Q: The target is the molecular chaperone DnaJ from an unclassified Aeromicrobium, possibly just one domain of it.

Target sequence: MTVMYRPMGDKSWQRPAGDRRSSQFSAEWKDTLKLLAREVELLGGEDITIELDVLPGAIRVDSLGLKANQTPLSPAVVVSFETEHGTLVYRNDALDSPAYSAAGGWRHNVRGVALTLERLRDIERYGASDRGQQYAGYAALPAGSGGVPLGGMTRDQAVAVLAEAIAVDVRNLQTDPDSLRRALRRARKVAHPDVSGDRFLWDDLEQAASVLGIDS

Starting minibinder: MELTEEIWQEIQQRLMQYPIDIFANGGSFDRDDIFDRLAQLKKAFGLDDVPDEELRRKYREFLQ

Here is the predicted structure of the unmutated complex.
């Protein structure tokens, strides 16, 4: 897997700078690249191009990075790669990280692309195959034999997901709406992709919030 | 209008932006949210004659 850099050609898609949000990511760049490479490989991609909002002279001659002391004009990125289904192109300028030095907002916008690819794949897998695997831990039957419960997660299961995420016994979790919202807020902090790394816990939390009527 | 690969790529890019913006705002989404967004994009691109299931099939193939 090779990651190459080039100047962004079309910049007209970018949002006004004031519409960006401060990044909450703390992951190292090497970990972001590992995640991106994994998700690109799972989509059948090989080599990754990252376009940066820079003047042409800011990119190294070998295309493997920015020249020393170069900073992009904005945190916007375009991530692209070739697959058997054609060229996939993903643009992201939602985050700004001026407080995080030369690591810059553009690296966090690359991480946003990688996390989104992971989430989209997990949603499809969760609905088709991972839901069956997830139920194997609850004594579920194989797919196609009627082992997957109809209608999805129950209320009791949703409460159990919250309790597990914050490491409390489910019997000790108060189930009034305000207590459930507080538990969800705590659970989201520990299950955030940059903190937990447990993708299934994040997906289960969001489903539990929906079941309990406490989402967002 | 017909669902071409160029149109599918435009839809896919906009579909991608939805969860990116959600993550930036600390929000959440599930499979039904994705399918609802696909239906909105289908209508916005003037693909009323294309069945919803055709876009869902393209989405599933994209993720395999």
């Amino acid at each position: 897997m090779t990651v190459m850099y080039r100047p962004m050609g079309d910049k007209s898609w970018q949002r006004p700078a004031g519409d960006r949000r401060s990044s909450q990511f703390s992951a190292e760049w090497k970990d972001t690249l590992k995640l991106l490479a994994r998700e690109v490989e799972l989509l059948g991609g090989e080599d990754i191009t990252i376009e940066l909002d820079v003047l042409p002279g800011a990119i190294r001659v070998d295309s493997l990075g920015l020249k020393a002391n170069q900073t992009p004009l904005s945190p916007a990125v375009v991530v692209s790669f070739e697959t058997e289904h054609g060229t996939l192109v993903y643009r992201n300028d939602a985050l700004d990280s001026p407080a995080y030095s030369a690591a810059g907002g553009w690296r966090h916008n690359v991480r946003g692309v990688a996390l989104t690819l992971e989430r989209l794949r997990d949603i499809e897998r969760y609905g088709a195959s991972d839901r069956g695997q997830q139920y194997a831990g609850y004594a579920a039957l194989p797919a196609g034999s009627g082992g997957v419960p109809l209608g999805g997660m129950t209320r009791d299961q949703a409460v159990a997901v919250l309790a597990e995420a914050i490491a409390v016994d489910v019997r000790n979790l108060q189930t009034d709406p305000d207590s459930l919202r507080r538990a969800l807020r705590r659970a989201r902090k520990v299950a955030h992709p940059d903190v937990s790394g447990d993708r299934f816990l994040w997906d289960d939390l969001e489903q539990a919030a929906s079941v309990l009527g406490i989402d967002s | 209008m017909e669902l071409t690969e160029e149109i599918w790529q435009e839809i896919q890019q906009r579909l991608m932006q939805y969860p990116i913006d959600i993550f930036a705002n600390g929000g959440s989404f599930d499979r039904d949210d994705i399918f609802d967004r696909l239906a909105q994009l289908k209508k916005a691109f003037g693909l009323d004659d294309v069945p919803d299931e055709e876009l869902r099939r393209k989405y599933r193939e994209f993720l395999q």

A: All structures and binding outcomes here are computer predictions, not measurements.

Q: The binder's loop residue Asp30 only grazes target Arg119 and Ile123. What does Asp30Thr do?

A: It is predicted to be neutral, so the parent sequence stays. The binder shifts, but Thr30 still only grazes Ile123, suggesting that the acidic group contributes little.

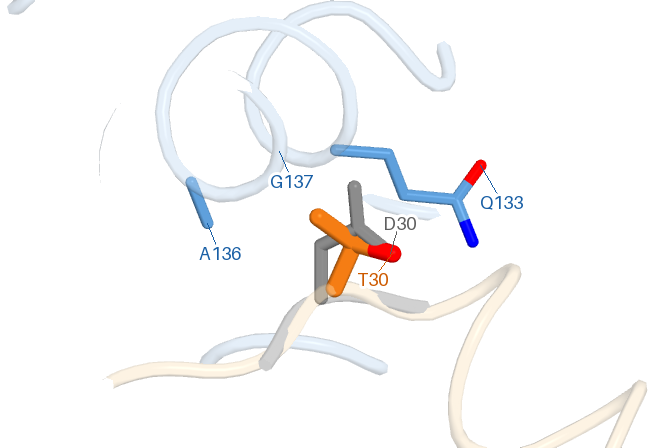
Asp30Thr near target Gln133, Ala136 and Gly137, with the old side chain gray, the new one orange and the target's residues blue. These views use one predicted model apiece and draw its polar contacts as dashes; the text counts only contacts that most of the models share.

Q: In the binder's first helix, Gln9 brushes target Thr87, Gln12 packs against and hydrogen-bonds to Tyr90, and Asn25 hydrogen-bonds to Arg21. Phe35, in the second helix, has no steady contact. What about Gln9Phe, Gln12Lys, Asn25Ala and Phe35Tyr together?

A: The set is predicted to be beneficial and becomes the parent sequence. Phe9 lies across target His85, Gly86, Thr87 and Leu88, and Tyr35's added hydroxyl hydrogen-bonds to Glu124. Lys12 and Ala25 give up the old hydrogen bonds, while binder Gln13 and Gln17 gain bonds to the backbone of the target's strand. The gains may outweigh the losses, but no single substitution can be credited.

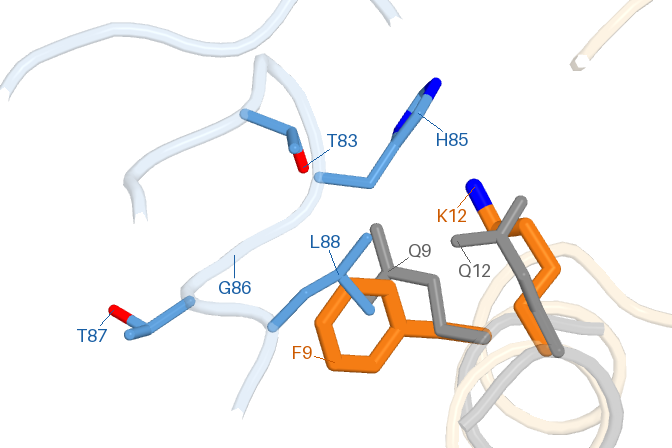
Gln9Phe and Gln12Lys beside target Thr83 and His85 through Leu88.

Q: Pro19, in the binder's first helix, rests on target Thr116 and Leu120. How does Pro19Ala fare?

A: The prediction is neutral, and proline stays. Ala19 keeps the Leu120 contact, so a small nonpolar side chain seems sufficient.

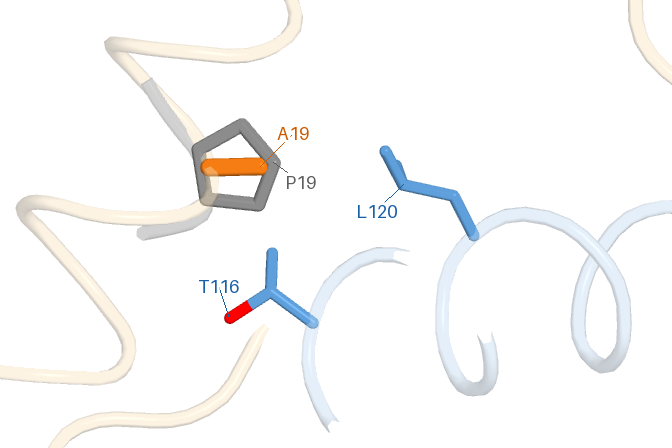
Pro19Ala with target Thr116 and Leu120.

Q: And Pro19Lys, at that same contact?

A: This one is predicted to be strongly deleterious and is dropped. No reliable binding arrangement emerges. Since alanine is tolerated, the likely trouble is a long, charged side chain against a largely nonpolar surface.

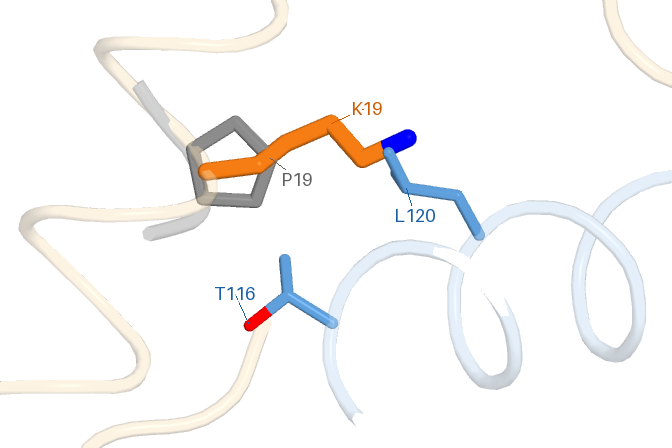
Pro19Lys with target Thr116 and Leu120.

Q: Binder Lys12 skims target His85 and Tyr90, Met16 packs against Tyr90 and Leu120, Gln17 hydrogen-bonds to the Arg91 backbone, and Tyr35 bonds to Glu124. What happens with Lys12Leu, Met16Leu, Gln17Arg and Tyr35Gln?

A: Together they are predicted to be highly deleterious, so the parent sequence stands. The binder cannot be placed with confidence. Disturbing two hydrogen bonds and a nonpolar contact at once may be too much, though the culprit is unknown.

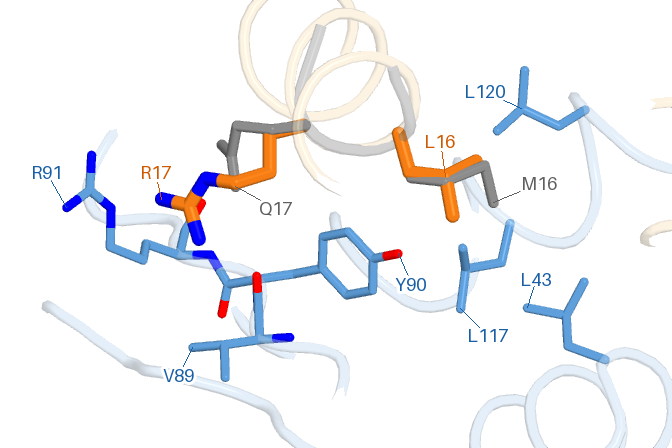
Gln17Arg and Met16Leu among target Leu43, Val89, Tyr90, Arg91, Leu117 and Leu120.

Q: Binder Gln13 packs against target Val89 and hydrogen-bonds to its backbone. Ala24 sits on Ala94, with its own backbone bonded to Arg21. What of Gln13Ile with Ala24Ser?

A: The pair is predicted to be severely deleterious and is discarded, leaving no dependable model of the complex. Isoleucine cannot make glutamine's side-chain hydrogen bond, and serine adds polarity to a nonpolar contact. Either could be responsible.

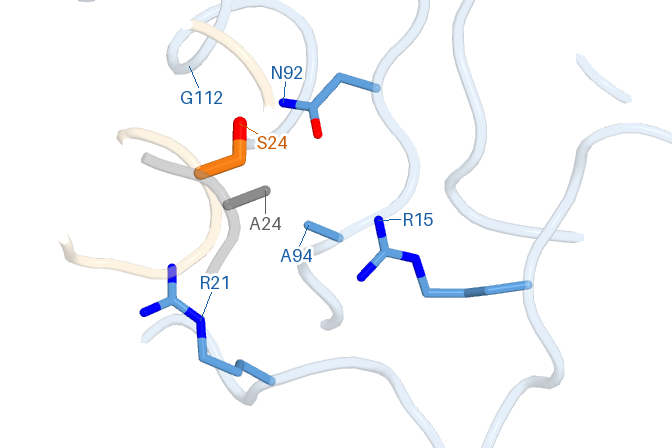
Ala24Ser near target Arg15, Arg21, Asn92, Ala94 and Gly112.

Q: Binder Ala25 makes only glancing contact with target Arg21. Does Ala25Arg matter?

A: It is predicted to be neutral and is not kept. Arg25 comes near the like charge of target Arg15, but this peripheral position may leave it room to adjust.

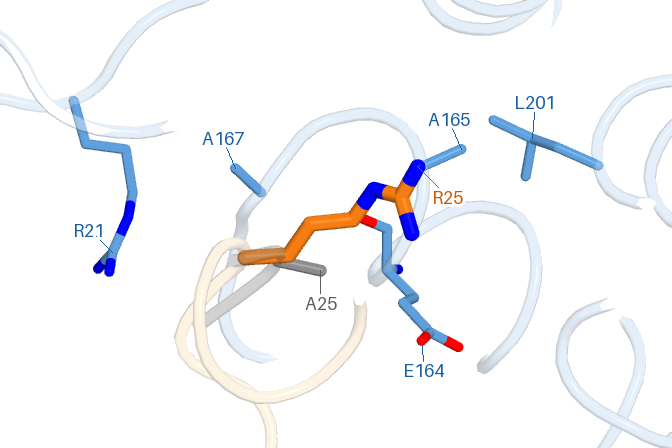
Ala25Arg with target Arg21, Glu164, Ala165, Ala167 and Leu201.

Q: Phe29, in the binder's loop, packs against target Arg119, Leu120 and Ile123, and its backbone hydrogen-bonds to Arg119. What does Phe29Leu bring?

A: A beneficial effect is predicted, and Leu29 joins the parent sequence. It merely brushes Ile123, so its own contacts do not explain the gain. The binder shifts, setting Phe23 against target Thr116 and Arg119 and giving Arg31 a backbone-to-backbone hydrogen bond with target Gly127. The smaller side chain may permit that fit.

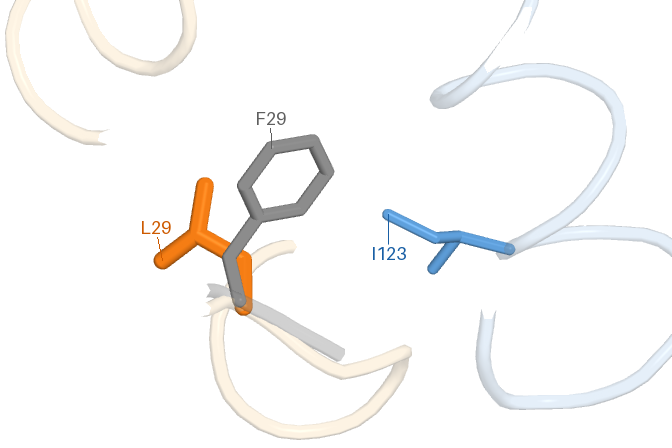
Phe29Leu beside target Ile123.

Q: Binder Met16 lies against target Tyr90 and Leu120, while Asp30 skims Ile123 and Gly127. How do Met16Ile and Asp30Thr do together?

A: They are predicted to be beneficial, and both carry forward. Each touches the same residues as before. The stiffer, branched isoleucine may suit this nonpolar patch, and Asp30Thr alone was predicted to be neutral earlier. That was in a different parent sequence, however, so the credit is uncertain.

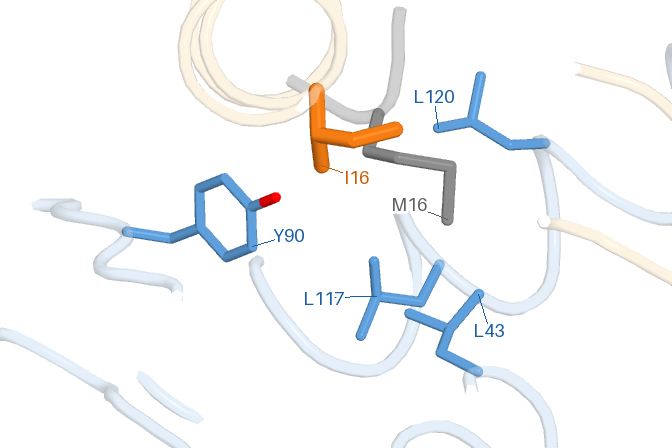
Met16Ile among target Leu43, Tyr90, Leu117 and Leu120.

Q: Binder Phe9 covers target His85 through Leu88, Ala25 grazes Arg21, Asp33 has no lasting contact, and Arg60, in the third helix, packs against Glu124. What about Phe9Ile, Ala25Glu, Asp33Gly and Arg60Glu?

A: This variant is predicted to be strongly deleterious and is set aside. With no trustworthy arrangement to inspect, causes are guesses: position 9 loses its ring, glycine can loosen the second helix, and Glu60 could repel target Glu124.

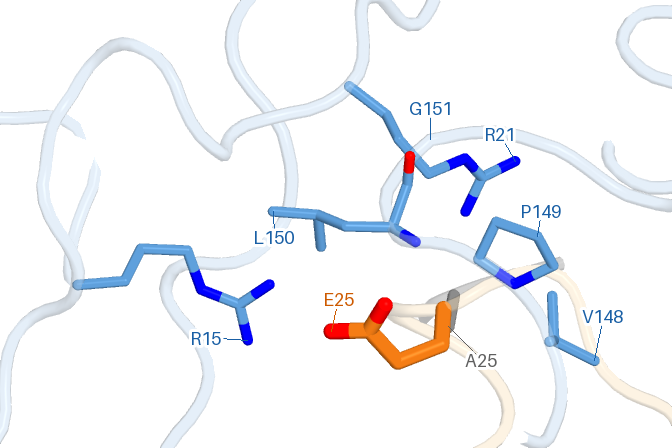
Ala25Glu with target Arg15, Arg21 and Val148 through Gly151.

Q: The binder's loop residue Ser28 just reaches target Arg119. What does Ser28Thr do?

A: Neutral is the prediction, so serine remains. Thr28 makes the same faint contact, and its extra methyl group apparently adds little.

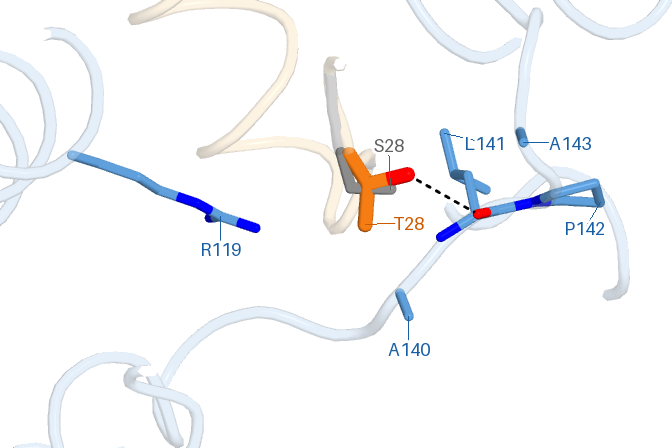
Ser28Thr with target Arg119 and Ala140 through Ala143.

Q: Binder Phe9 spans target His85 through Leu88, and Ile34, in the second helix, packs against Leu120 and Ile123. What follows from Phe9Met with Ile34Glu?

A: The combination is predicted to be deleterious and is not adopted. Met9 loses the contact with Thr87, and Glu34 the one with Ile123. Thinner packing and a charge beside Leu120 could each contribute.

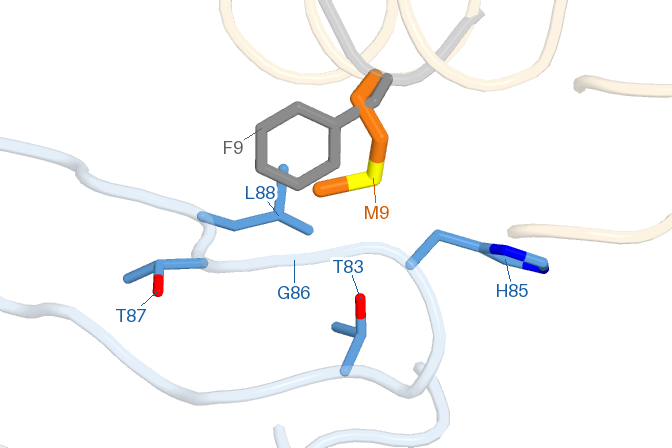
Phe9Met beside target Thr83 and His85 through Leu88.

Q: Binder Ile22 has no steady contact, and Phe23 packs against target Thr116 and Arg119. Arg31 hydrogen-bonds to the backbone at Glu124 and Gly127, and the terminal Gln64 packs against Leu42 and bonds to its backbone. What about Ile22Ala, Phe23Leu, Arg31His and Gln64Arg?

A: A large deleterious effect is predicted, so none is kept. Ala22 makes no steady contact either, Leu23 trades Arg119 for Tyr138, His31 packs against Ile123 without either hydrogen bond, and Arg64 only skims Leu42 and Arg125. The lost bonds may matter, but the effects cannot be separated.

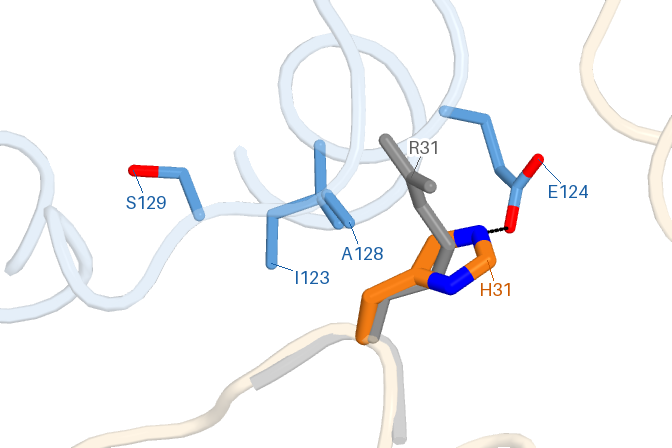
Arg31His with target Ile123, Glu124, Ala128 and Ser129.

Q: In the binder's third helix, Tyr59 lightly touches target Leu120 and Glu124, and Phe62 packs against Leu43 and Leu88. How do Tyr59Ile and Phe62Asn fare?

A: They are predicted to be highly deleterious, and the parent sequence holds. Ile59 grazes Leu120 and Ile123, while Asn62 leaves both its leucines for Arg121. Binder Arg31 also loses target Gly127. A small polar residue is probably a poor stand-in for a ring against leucines, though position 59 may share the blame.

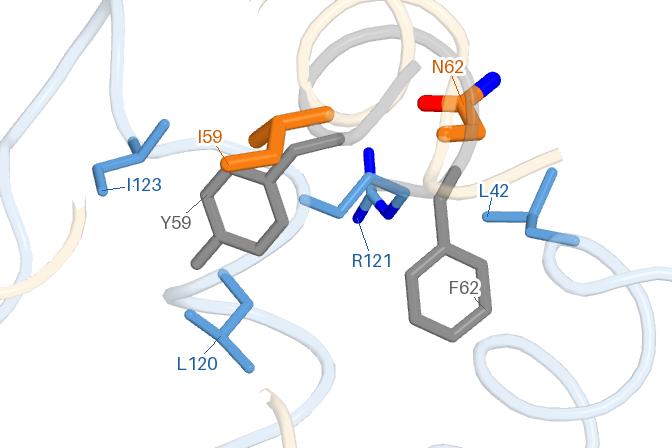
Phe62Asn and Tyr59Ile near target Leu42, Leu120, Arg121 and Ile123.

Q: Tyr18, in the binder's first helix, has no stable contact, and Gln64 bonds to the backbone of target Leu42. What about Tyr18Asn with Gln64Arg?

A: This pair is predicted to be beneficial and enters the parent sequence. Asn18 brushes target Phe200, and the backbone of Arg64 hydrogen-bonds to Arg125. As the binder shifts, its Arg37 packs against Phe200 and its Ile16 moves from Leu120 to Leu117. That reseating may help, but neither substitution is isolated, and Gln64Arg also appeared in a variant predicted to be highly deleterious.

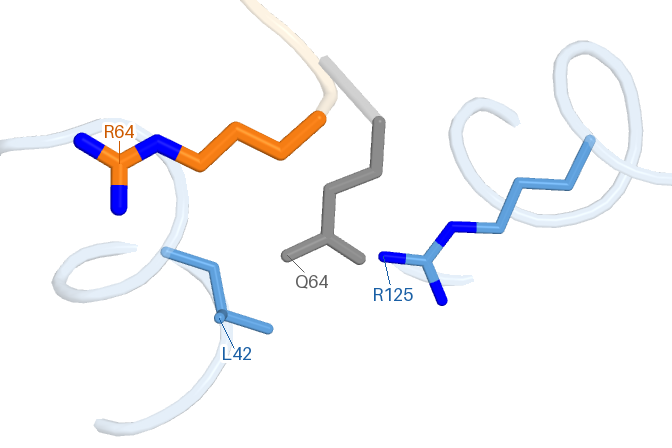
Gln64Arg with target Leu42 and Arg125.

Q: Binder Phe23 rests on target Thr116 and Arg119. What does Phe23Leu do alone?

A: It is predicted to be deleterious, so phenylalanine stays. Leu23 keeps both contacts and adds Tyr135, but binder Ile16 loses target Leu117 and Arg37 loses Phe200. The flat ring may hold the helix in a better position.

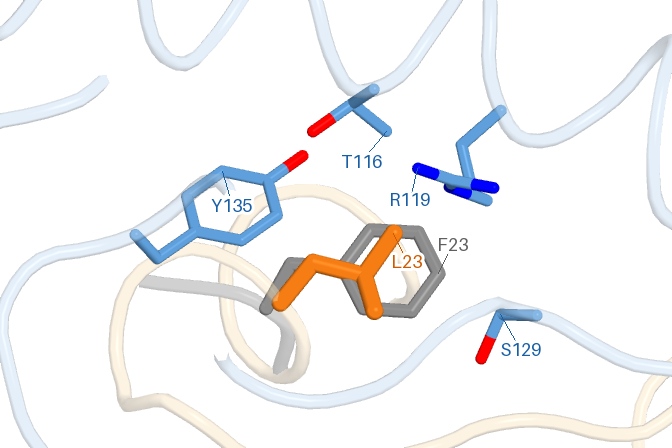
Phe23Leu with target Thr116, Arg119, Ser129 and Tyr135.

Q: Which design comes out best overall?

A: The one that last gained Tyr18Asn and Gln64Arg. It also carries Gln9Phe, Gln12Lys, Met16Ile, Asn25Ala, Phe29Leu, Asp30Thr and Phe35Tyr. Its predicted binding is far better than the starting design's, with a confidently modelled interface.

Final sequence: MELTEEIWFEIKQRLIQNPIDIFAAGGSLTRDDIYDRLAQLKKAFGLDDVPDEELRRKYREFLR

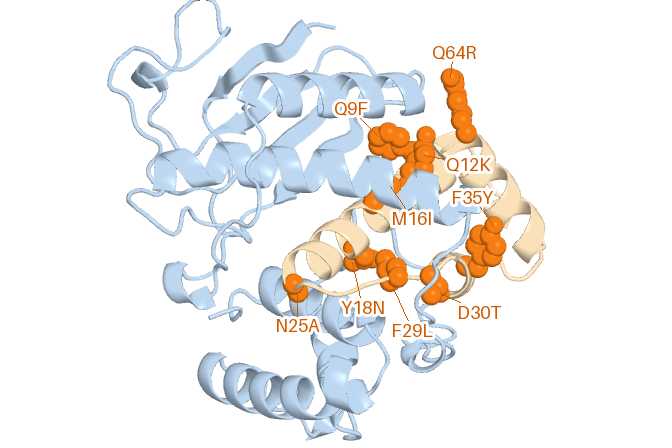
The whole final complex, with the target pale blue, the binder pale orange and side chains that differ from the start as orange spheres.

Q: What does this target want from a binder?

A: The predictions favor nonpolar coverage of the target's strand around Leu88 and Tyr90 and its helix from Val113 to Leu120. On the binder, that means aromatic rings at 9, 23 and 62, aliphatic side chains at 16 and 20, and a small nonpolar residue at 19. Leucine is favored over phenylalanine at 29.

Hydrogen bonds border this patch: binder Gln13 and Gln17 reach the target's strand backbone, Tyr35 reaches the side chain of Glu124, and Arg31 reaches its backbone. Binder positions 25, 28 and 30 look more tolerant.

The clearest things to avoid are lysine at 19 and leucine at 23. The predictions also discourage losing the rings at 9 and 62, removing those hydrogen bonds, and placing acids at 34 or 60, although that evidence comes only from combined substitutions.